Q: The target is regulatory protein GemA from Burkholderiales, with this sequence: MANHTAAIHILKTKLRLDDDAYRGLLADVVGKRSCSDMSADELLTVRGHLERLVKSYGLPVDGVTRRRRMSPEQFAAARKGLSPRERKVWALWNNLGRAGLVNDTSDRALDHYVGRQVHVSALRFCTGAQLDTLIESLKAWLGRAPK

The starting nanobody, numbered sequentially along its chain, is: QVQLQESGGGLVQAGGSLRLSCAASGNSKLGLIVGWYRQAPGKERELVASILNQVITRYADSVKGRFTISRDNAKNTVYLQMNSLKPEDTAVYYCAATGGGGGFYGPGDEEAYAYWGQGTQVTVSS

Predicted starting complex, target first:
């Protein structure tokens, strides 16, 4: 476990978030109001979100412990535990991002698409049949991309 | 439901100034990030300025030094002070605010803004 909590608190300070704004952001990102209630994956998600905000506003990152960039292979390993169908959904979603058809390829954006297509709130709640529906929908979308 | 209302647009001569306002209706608070976008005829909508919470701001290069975004939490309102206006600033200006959810990753991601105003026309004559 890296010091994600320490990095998050440094990032909170750089973004000048008061407690209410900070806790609201945590709740919006991972559904929790304190880092002490978060899993390692949730802490990584929050840290990544805050790092992107810091970069978006051109703020310095001094004092934040660097984490190594994930290669595509390391990113795939971090998603270990997904079913083969879930991995296929993610692969197609990321391909749409690379093709410029999807601007936001985050977990939240994918879950929103899942909700529109198969009426469940997140990918992890999909049945095999619902995943097959999503896969065919994403393939069809990618196939309509201009070449 | 947050409804955003822009005001302060109009016709102004080059070199002039305007102040746009964006207020949330009812008891709703503006979200963490508020942005001003503009769309000129025949062009894509572009981010002009954004403010994170109260003090952290970002500007498009074309408006740096001329425009200032500010936020008044007591009035639940965000302002865009536009100085030294040029004809190329002519556009419909939109206010946009984030809602809930964790998918927003930057002020330039239009799809992450949950709430948009109807727009106010700014016209700068030469």
């Amino acid at each position: 476990m890296a010091n994600h909590t320490a990095a998050i608190h440094i990032l909170k300070t750089k973004l000048r978030l008061d407690d209410d704004a900070y806790r609201g952001l945590l709740a919006d990102v991972v559904g929790k109001r304190s880092c002490s209630d978060m899993s390692a994956d949730e802490l990584l998600t929050v840290r990544g979100h805050l790092e992107r905000l810091v970069k978006s506003y051109g703020l310095p990152v001094d004092g934040v412990t660097r984490r190594r960039r994930m290669s595509p292979e390391q990113f795939a390993a971090a998603r270990k535990g997904l079913s083969p169908r879930e991995r296929k959904v993610w692969a197609l979603w990321n391909n749409l991002g690379r093709a410029g058809l999807v601007n936001d390829t985050s977990d939240r954006a994918l879950d929103h698409y899942v909700g529109r297509q198969v009426h469940v709130s997140a990918l992890r709640f999909c049945t095999g049949a619902q995943l097959d529906t999503l896969i065919e929908s994403l393939k069809a979308w990618l196939g309509r991309a201009p070449k | 439901q947050v409804q955003l209302q822009e005001s302060g647009g109009g016709l102004v001569q080059a070199g002039g100034s305007l102040r746009l306002s964006c207020a949330a209706s009812g008891n709703s608070k503006l979200g963490l990030i508020v942005g001003w976008y503009r769309q000129a005829p025949g062009k894509e909508r572009e981010l002009v300025a954004s403010i994170l919470n109260q003090v952290i701001t970002r500007y498009a290069d074309s408006v740096k030094g001329r425009f200032t975004i500010s936020r008044d939490n007591a009035k639940n309102t965000v302002y865009l002070q536009m100085n030294s206006l040029k004809p190329e600033d002519t556009a419909v200006y939109y206010c946009a605010a984030t809602g809930g959810g964790g998918g927003f990753y930057g002020p330039g991601d239009e799809e992450a803004y949950a709430y948009w105003g109807q727009g106010t026309q700014v016209t700068v004559s030469s």

A: Every structure and binding effect discussed here is computed rather than measured.

Q: The first trial is E111T in the binder's CDR3, where the glutamate has no steady target contact. What happens?

A: Predicted affinity is about the same, so the starting design remains the baseline, the best design so far. Threonine finds no steady partner either, which may explain the tolerance. Elsewhere, binder N53 gains a hydrogen bond to target D18, while binder F104 loses its backbone hydrogen bond to target H49.

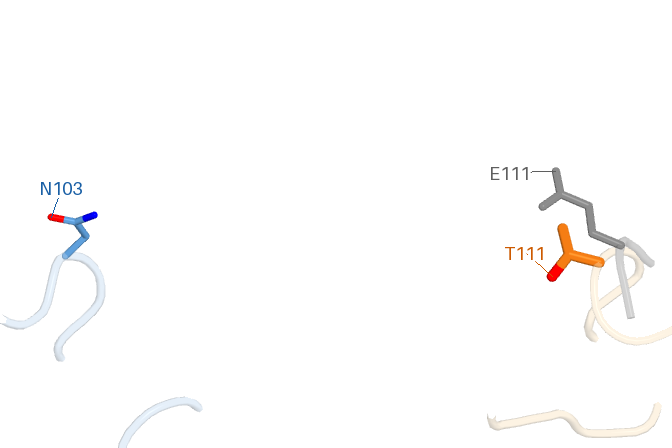
E111T is shown with the old side chain in gray, the new one in orange and target N103 in blue. The close-ups each come from a single predicted structure, whose polar contacts are dashed; the text goes by what most predictions agree on, which may be fewer bonds.

Q: G103 in CDR3 also lacks a steady contact. What does G103L do?

A: Predicted binding is essentially unchanged, and the edit is not kept. The pose shifts, and leucine rests against target H49 and makes a backbone hydrogen bond to it. Added contacts alone need not improve a design.

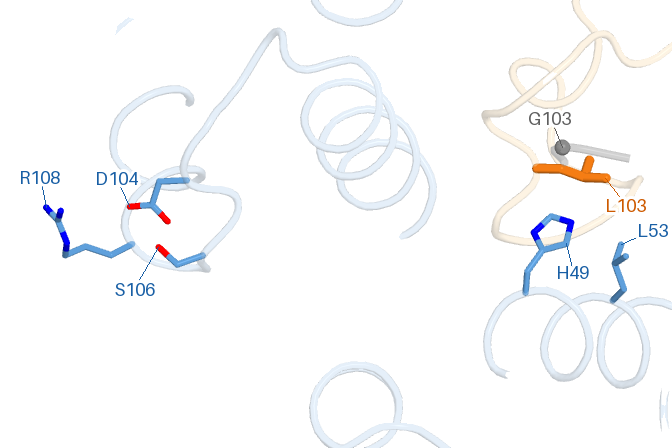
G103L is shown with target H49, L53, D104, S106 and R108.

Q: In CDR2, N53 only grazes target R16, L17, D18 and A21. How does N53W fare?

A: It comes out ahead in the prediction and becomes the baseline. In a shifted pose, tryptophan hydrogen-bonds to target D18 and packs against D18 and A21, although binder F104 loses its backbone bond to target H49. The indole probably suits this partly polar patch by offering both a broad surface and a hydrogen bond donor.

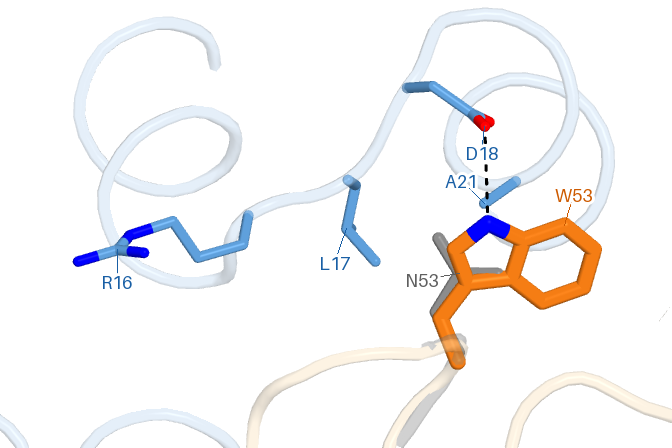
N53W is shown with target R16, L17, D18 and A21, the old binder laid onto the new pose.

Q: G101 in CDR3 lightly brushes target D28. What about G101E?

A: Predicted affinity falls, so glycine stays. The pose moves, and glutamate still only skims target D28. Bringing two negative charges together without useful packing is a plausible cause.

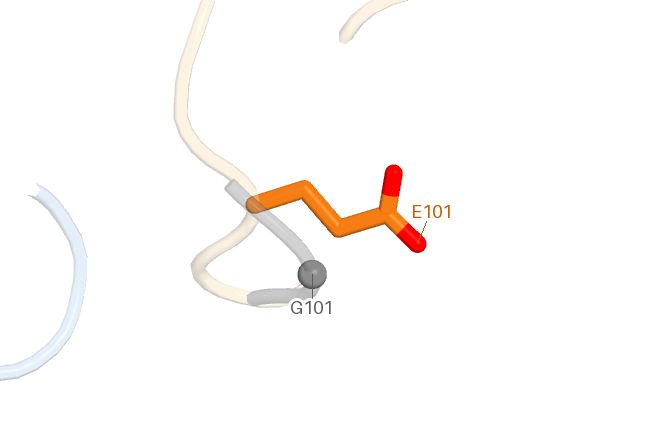
G101E is shown with the old binder laid onto the new pose.

Q: The next trial combines G102R and F104Y in CDR3. G102 shares a backbone-to-backbone hydrogen bond with target D28, and F104 lies against target H49 and R52. What is the result?

A: The pair is predicted to be tolerated, with no clear gain, and the baseline stands. In the altered pose, arginine only brushes target D28, F125 and C126, while tyrosine keeps the packing on target R52 alone. The contacts do not explain why these losses cost so little.

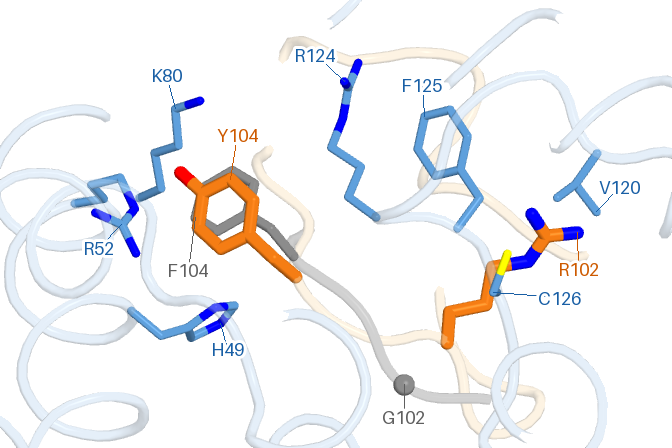
G102R and F104Y are shown with target residues including H49, R52, F125 and C126, the old binder laid onto the new pose.

Q: In CDR2, S50 hydrogen-bonds to target Y57, which binder T57 just reaches. What do S50P and T57K do together?

A: Predicted binding is far weaker, and both are dropped. No reliable pose emerges, so new contacts cannot be assigned. Proline lacks serine's hydroxyl and may distort the strand, but its effect cannot be separated from the lysine's.

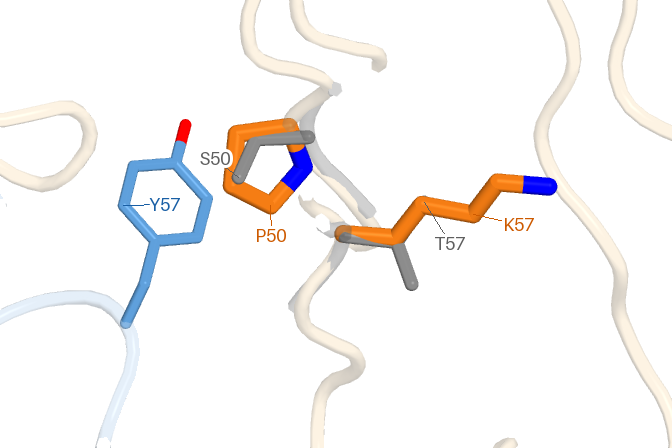
S50P and T57K are shown with target Y57, the variant laid onto the earlier design's pose.

Q: R58 in CDR2 hydrogen-bonds to the backbone of target S56 and leans on target Y57. How does R58N compare?

A: It is expected to reduce affinity and is not kept. Asparagine still touches target Y57, but the S56 bond disappears, the pose shifts, and binder G102 loses its bond to target D28. The shorter, neutral side chain probably cannot reach the backbone that arginine does.

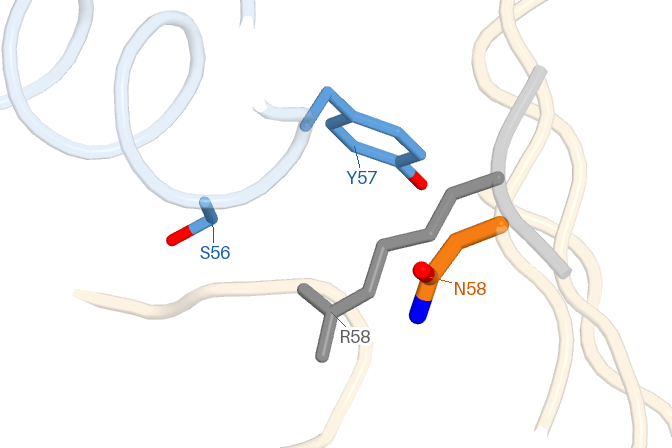
R58N is shown with target S56 and Y57.

Q: L32 in CDR1 packs against target L25, and G102 in CDR3 has its backbone bond to target D28. What follows from L32N with G102K?

A: Predicted affinity falls sharply, leaving the baseline as it is. The variant cannot be placed on the target with confidence. Since a positive residue at binder position 102 is tolerated in the earlier pair, suspicion leans toward replacing the hydrophobic leucine with polar asparagine, though neither edit is tested alone.

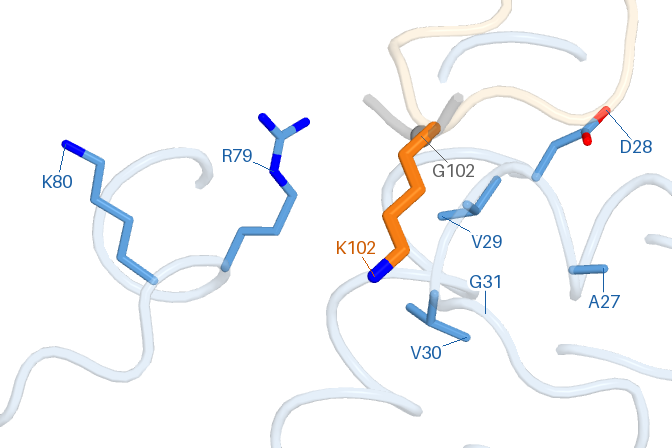
G102K is shown with target A27, D28, V29, V30, G31, R79 and K80.

Q: I33 in CDR1 makes glancing contact with target L53 and Y57, as G101 in CDR3 does with target D28. What about I33G with G101M?

A: Predicted binding is stronger, and both edits enter the baseline. G33 has no steady contact, while M101 lies across target A21, G24, L25 and D28 and makes a backbone hydrogen bond to D28. As the pose shifts, binder W53 gains packing on target L17, binder F104 gains it on target Y57, and binder L32 leaves target L25. Binder G102 still bonds to target D28, though no longer backbone to backbone.

Methionine's flexible, nonpolar chain plausibly fits this helix face, where small alanine and glycine residues leave room, and it avoids glutamate's charge. Removing the binder's I33 side chain may also help, so the credit belongs to the pair.

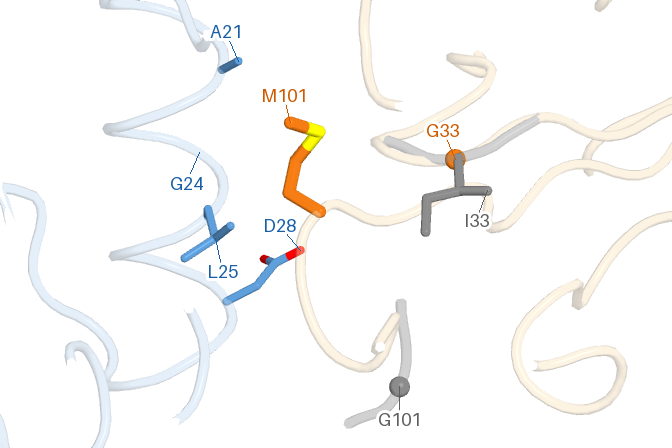
G101M and I33G are shown with target A21, G24, L25 and D28, the old binder laid onto the new pose.

Q: I56 in CDR2 nestles among target L15, R16, Y57 and L59. What does I56V do?

A: It comes out far behind in the prediction, so isoleucine stays. Valine holds no steady contact, and the pose changes. Binder T57 now rests on target Y57, but binder R58 loses its packing there, and binder Y105 comes off target R52. Isoleucine's extra carbon seems necessary to fill this largely hydrophobic site and seat the rest of the interface.

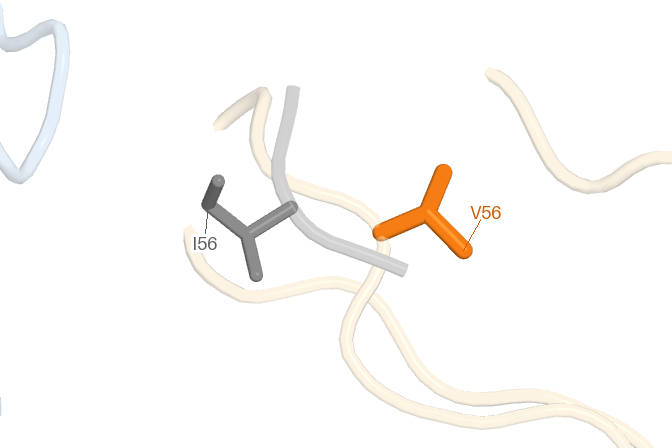
I56V is shown with the old binder laid onto the new pose.

Q: In CDR3, G100 scarcely meets target D28, and A112 has no steady partner. How do G100N and A112V fare together?

A: They are predicted to be severely damaging, and neither is kept. There is no trustworthy pose from which to read contacts. The loop may need glycine's small size or flexibility at position 100, but the valine could also disturb its shape.

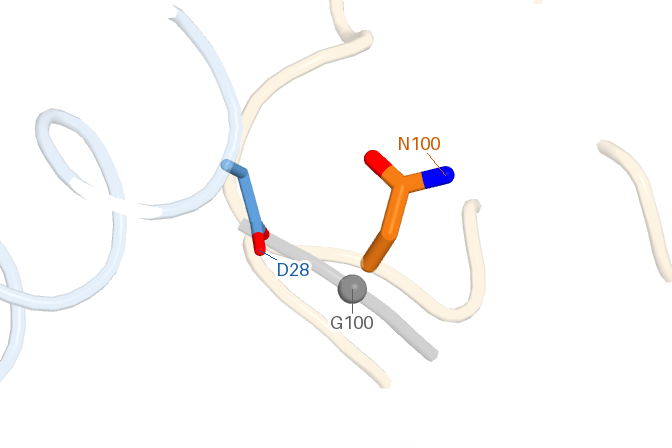
G100N is shown with target D28.

Q: Binder R58 still bonds to the backbone of target S56 and packs against target Y57. What happens with R58K?

A: Predicted affinity rises, and lysine joins the baseline. It preserves both contacts in a shifted pose, while binder W53 loses its packing on target L17 and binder P107 loses its packing on target S56. Taken with R58N, this suggests that the position suits a long, positively charged hydrogen bond donor. The contacts do not reveal why lysine outdoes arginine.

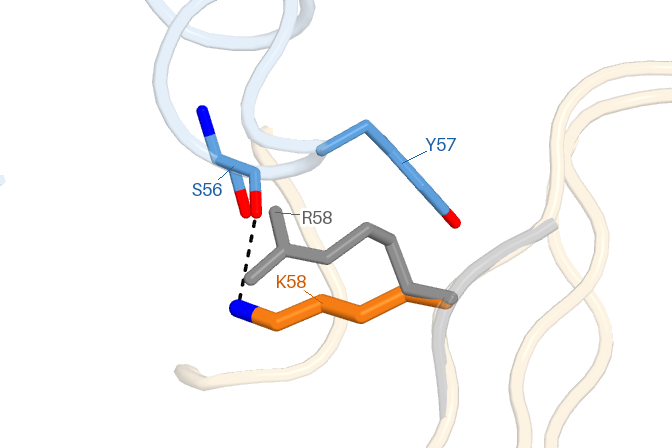
R58K is shown with target S56 and Y57, the old binder laid onto the new pose.

Q: P107 in CDR3 sits against target Y57. What is the effect of P107M?

A: Predicted binding is much weaker, and proline is retained. The variant has no dependable pose. Proline's rigid ring may both shape the loop and fit against the tyrosine, roles that a flexible methionine would struggle to combine.

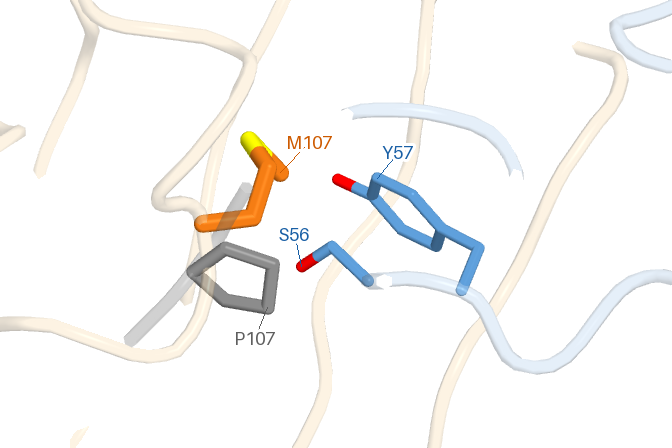
P107M is shown with target S56 and Y57, the variant laid onto the earlier design's pose.

Q: Binder G100 has only its faint contact with target D28. What about G100I on its own?

A: It is expected to reduce affinity greatly, so the baseline holds. Isoleucine packs against target D28, and the shifted pose returns binder L32 to target L25. However, binder M101 loses target A21 and G24, and binder Q54 loses a hydrogen bond that it makes to target D18 in the baseline. A side chain here probably pushes the loop out of its favorable arrangement, which would also fit the trial containing G100N.

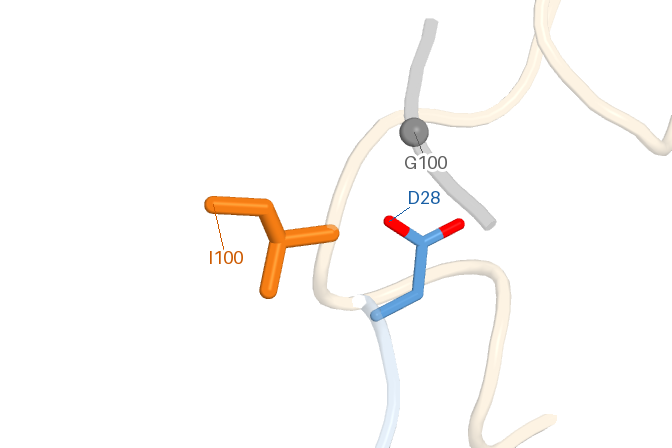
G100I is shown with target D28, the old binder laid onto the new pose.

Q: L52 in CDR2 contacts target L15 and Y57. How does L52I compare?

A: It comes out behind in the prediction, and leucine stays. Isoleucine keeps target Y57 but trades target L15 for L53. Nearby, target D18 loses both its packing with binder W53 and its hydrogen bond with binder Q54. Branching closer to the backbone likely changes the fit enough to unsettle these neighbors.

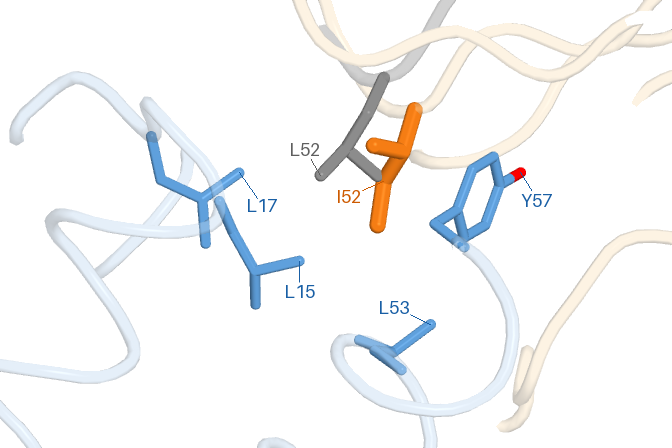
L52I is shown with target L15, L17, L53 and Y57.

Q: Which design is best overall?

A: The one carrying I33G, N53W, R58K and G101M. Its predicted binding is far stronger than the starting design's, and its interface is modelled with confidence.

Its sequence is: QVQLQESGGGLVQAGGSLRLSCAASGNSKLGLGVGWYRQAPGKERELVASILWQVITKYADSVKGRFTISRDNAKNTVYLQMNSLKPEDTAVYYCAATGGMGGFYGPGDEEAYAYWGQGTQVTVSS

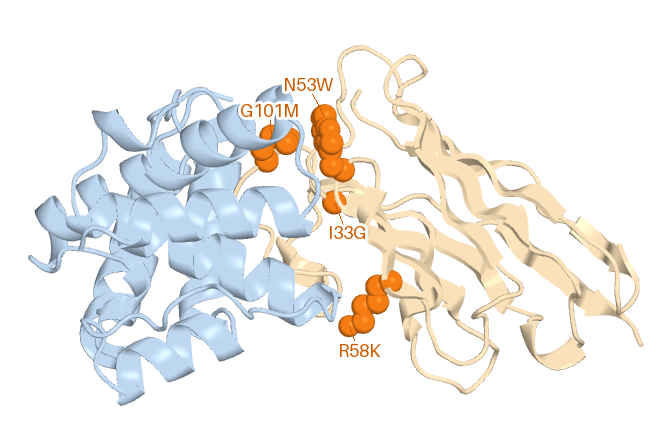
The whole final complex is shown with the target in pale blue, the binder in pale orange and the side chains that differ from the start as orange spheres.

Q: What does this target want from a binder?

A: The predictions favor a closely fitted CDR2 around target L15 and Y57, with leucine at binder position 52 and isoleucine at 56. Binder S50 supplies a hydrogen bond to target Y57, and a long donor at 58, preferably lysine, reaches the backbone of target S56. Tryptophan at binder position 53 covers target D18 and A21, supported by binder Q54 bonding to D18 and binder V55 resting on target R16.

In CDR3, they favor glycine at 100 and methionine at 101, the latter tested only alongside I33G, lying along the target helix from A21 to D28. The backbones of binder M101 and G102 bond to target D28. The rings of binder F104, Y105 and P107 together cover target H49, R52, L53 and Y57.

They disfavor an acidic residue at binder position 101, bulk at 100, shorter side chains at 56 or 58, isoleucine at 52 and methionine at 107. The pairs S50P with T57K and L32N with G102K are also predicted to be very damaging. Around target L15 and Y57, hydrophobicity alone appears insufficient, and side-chain length and branching have to match as well.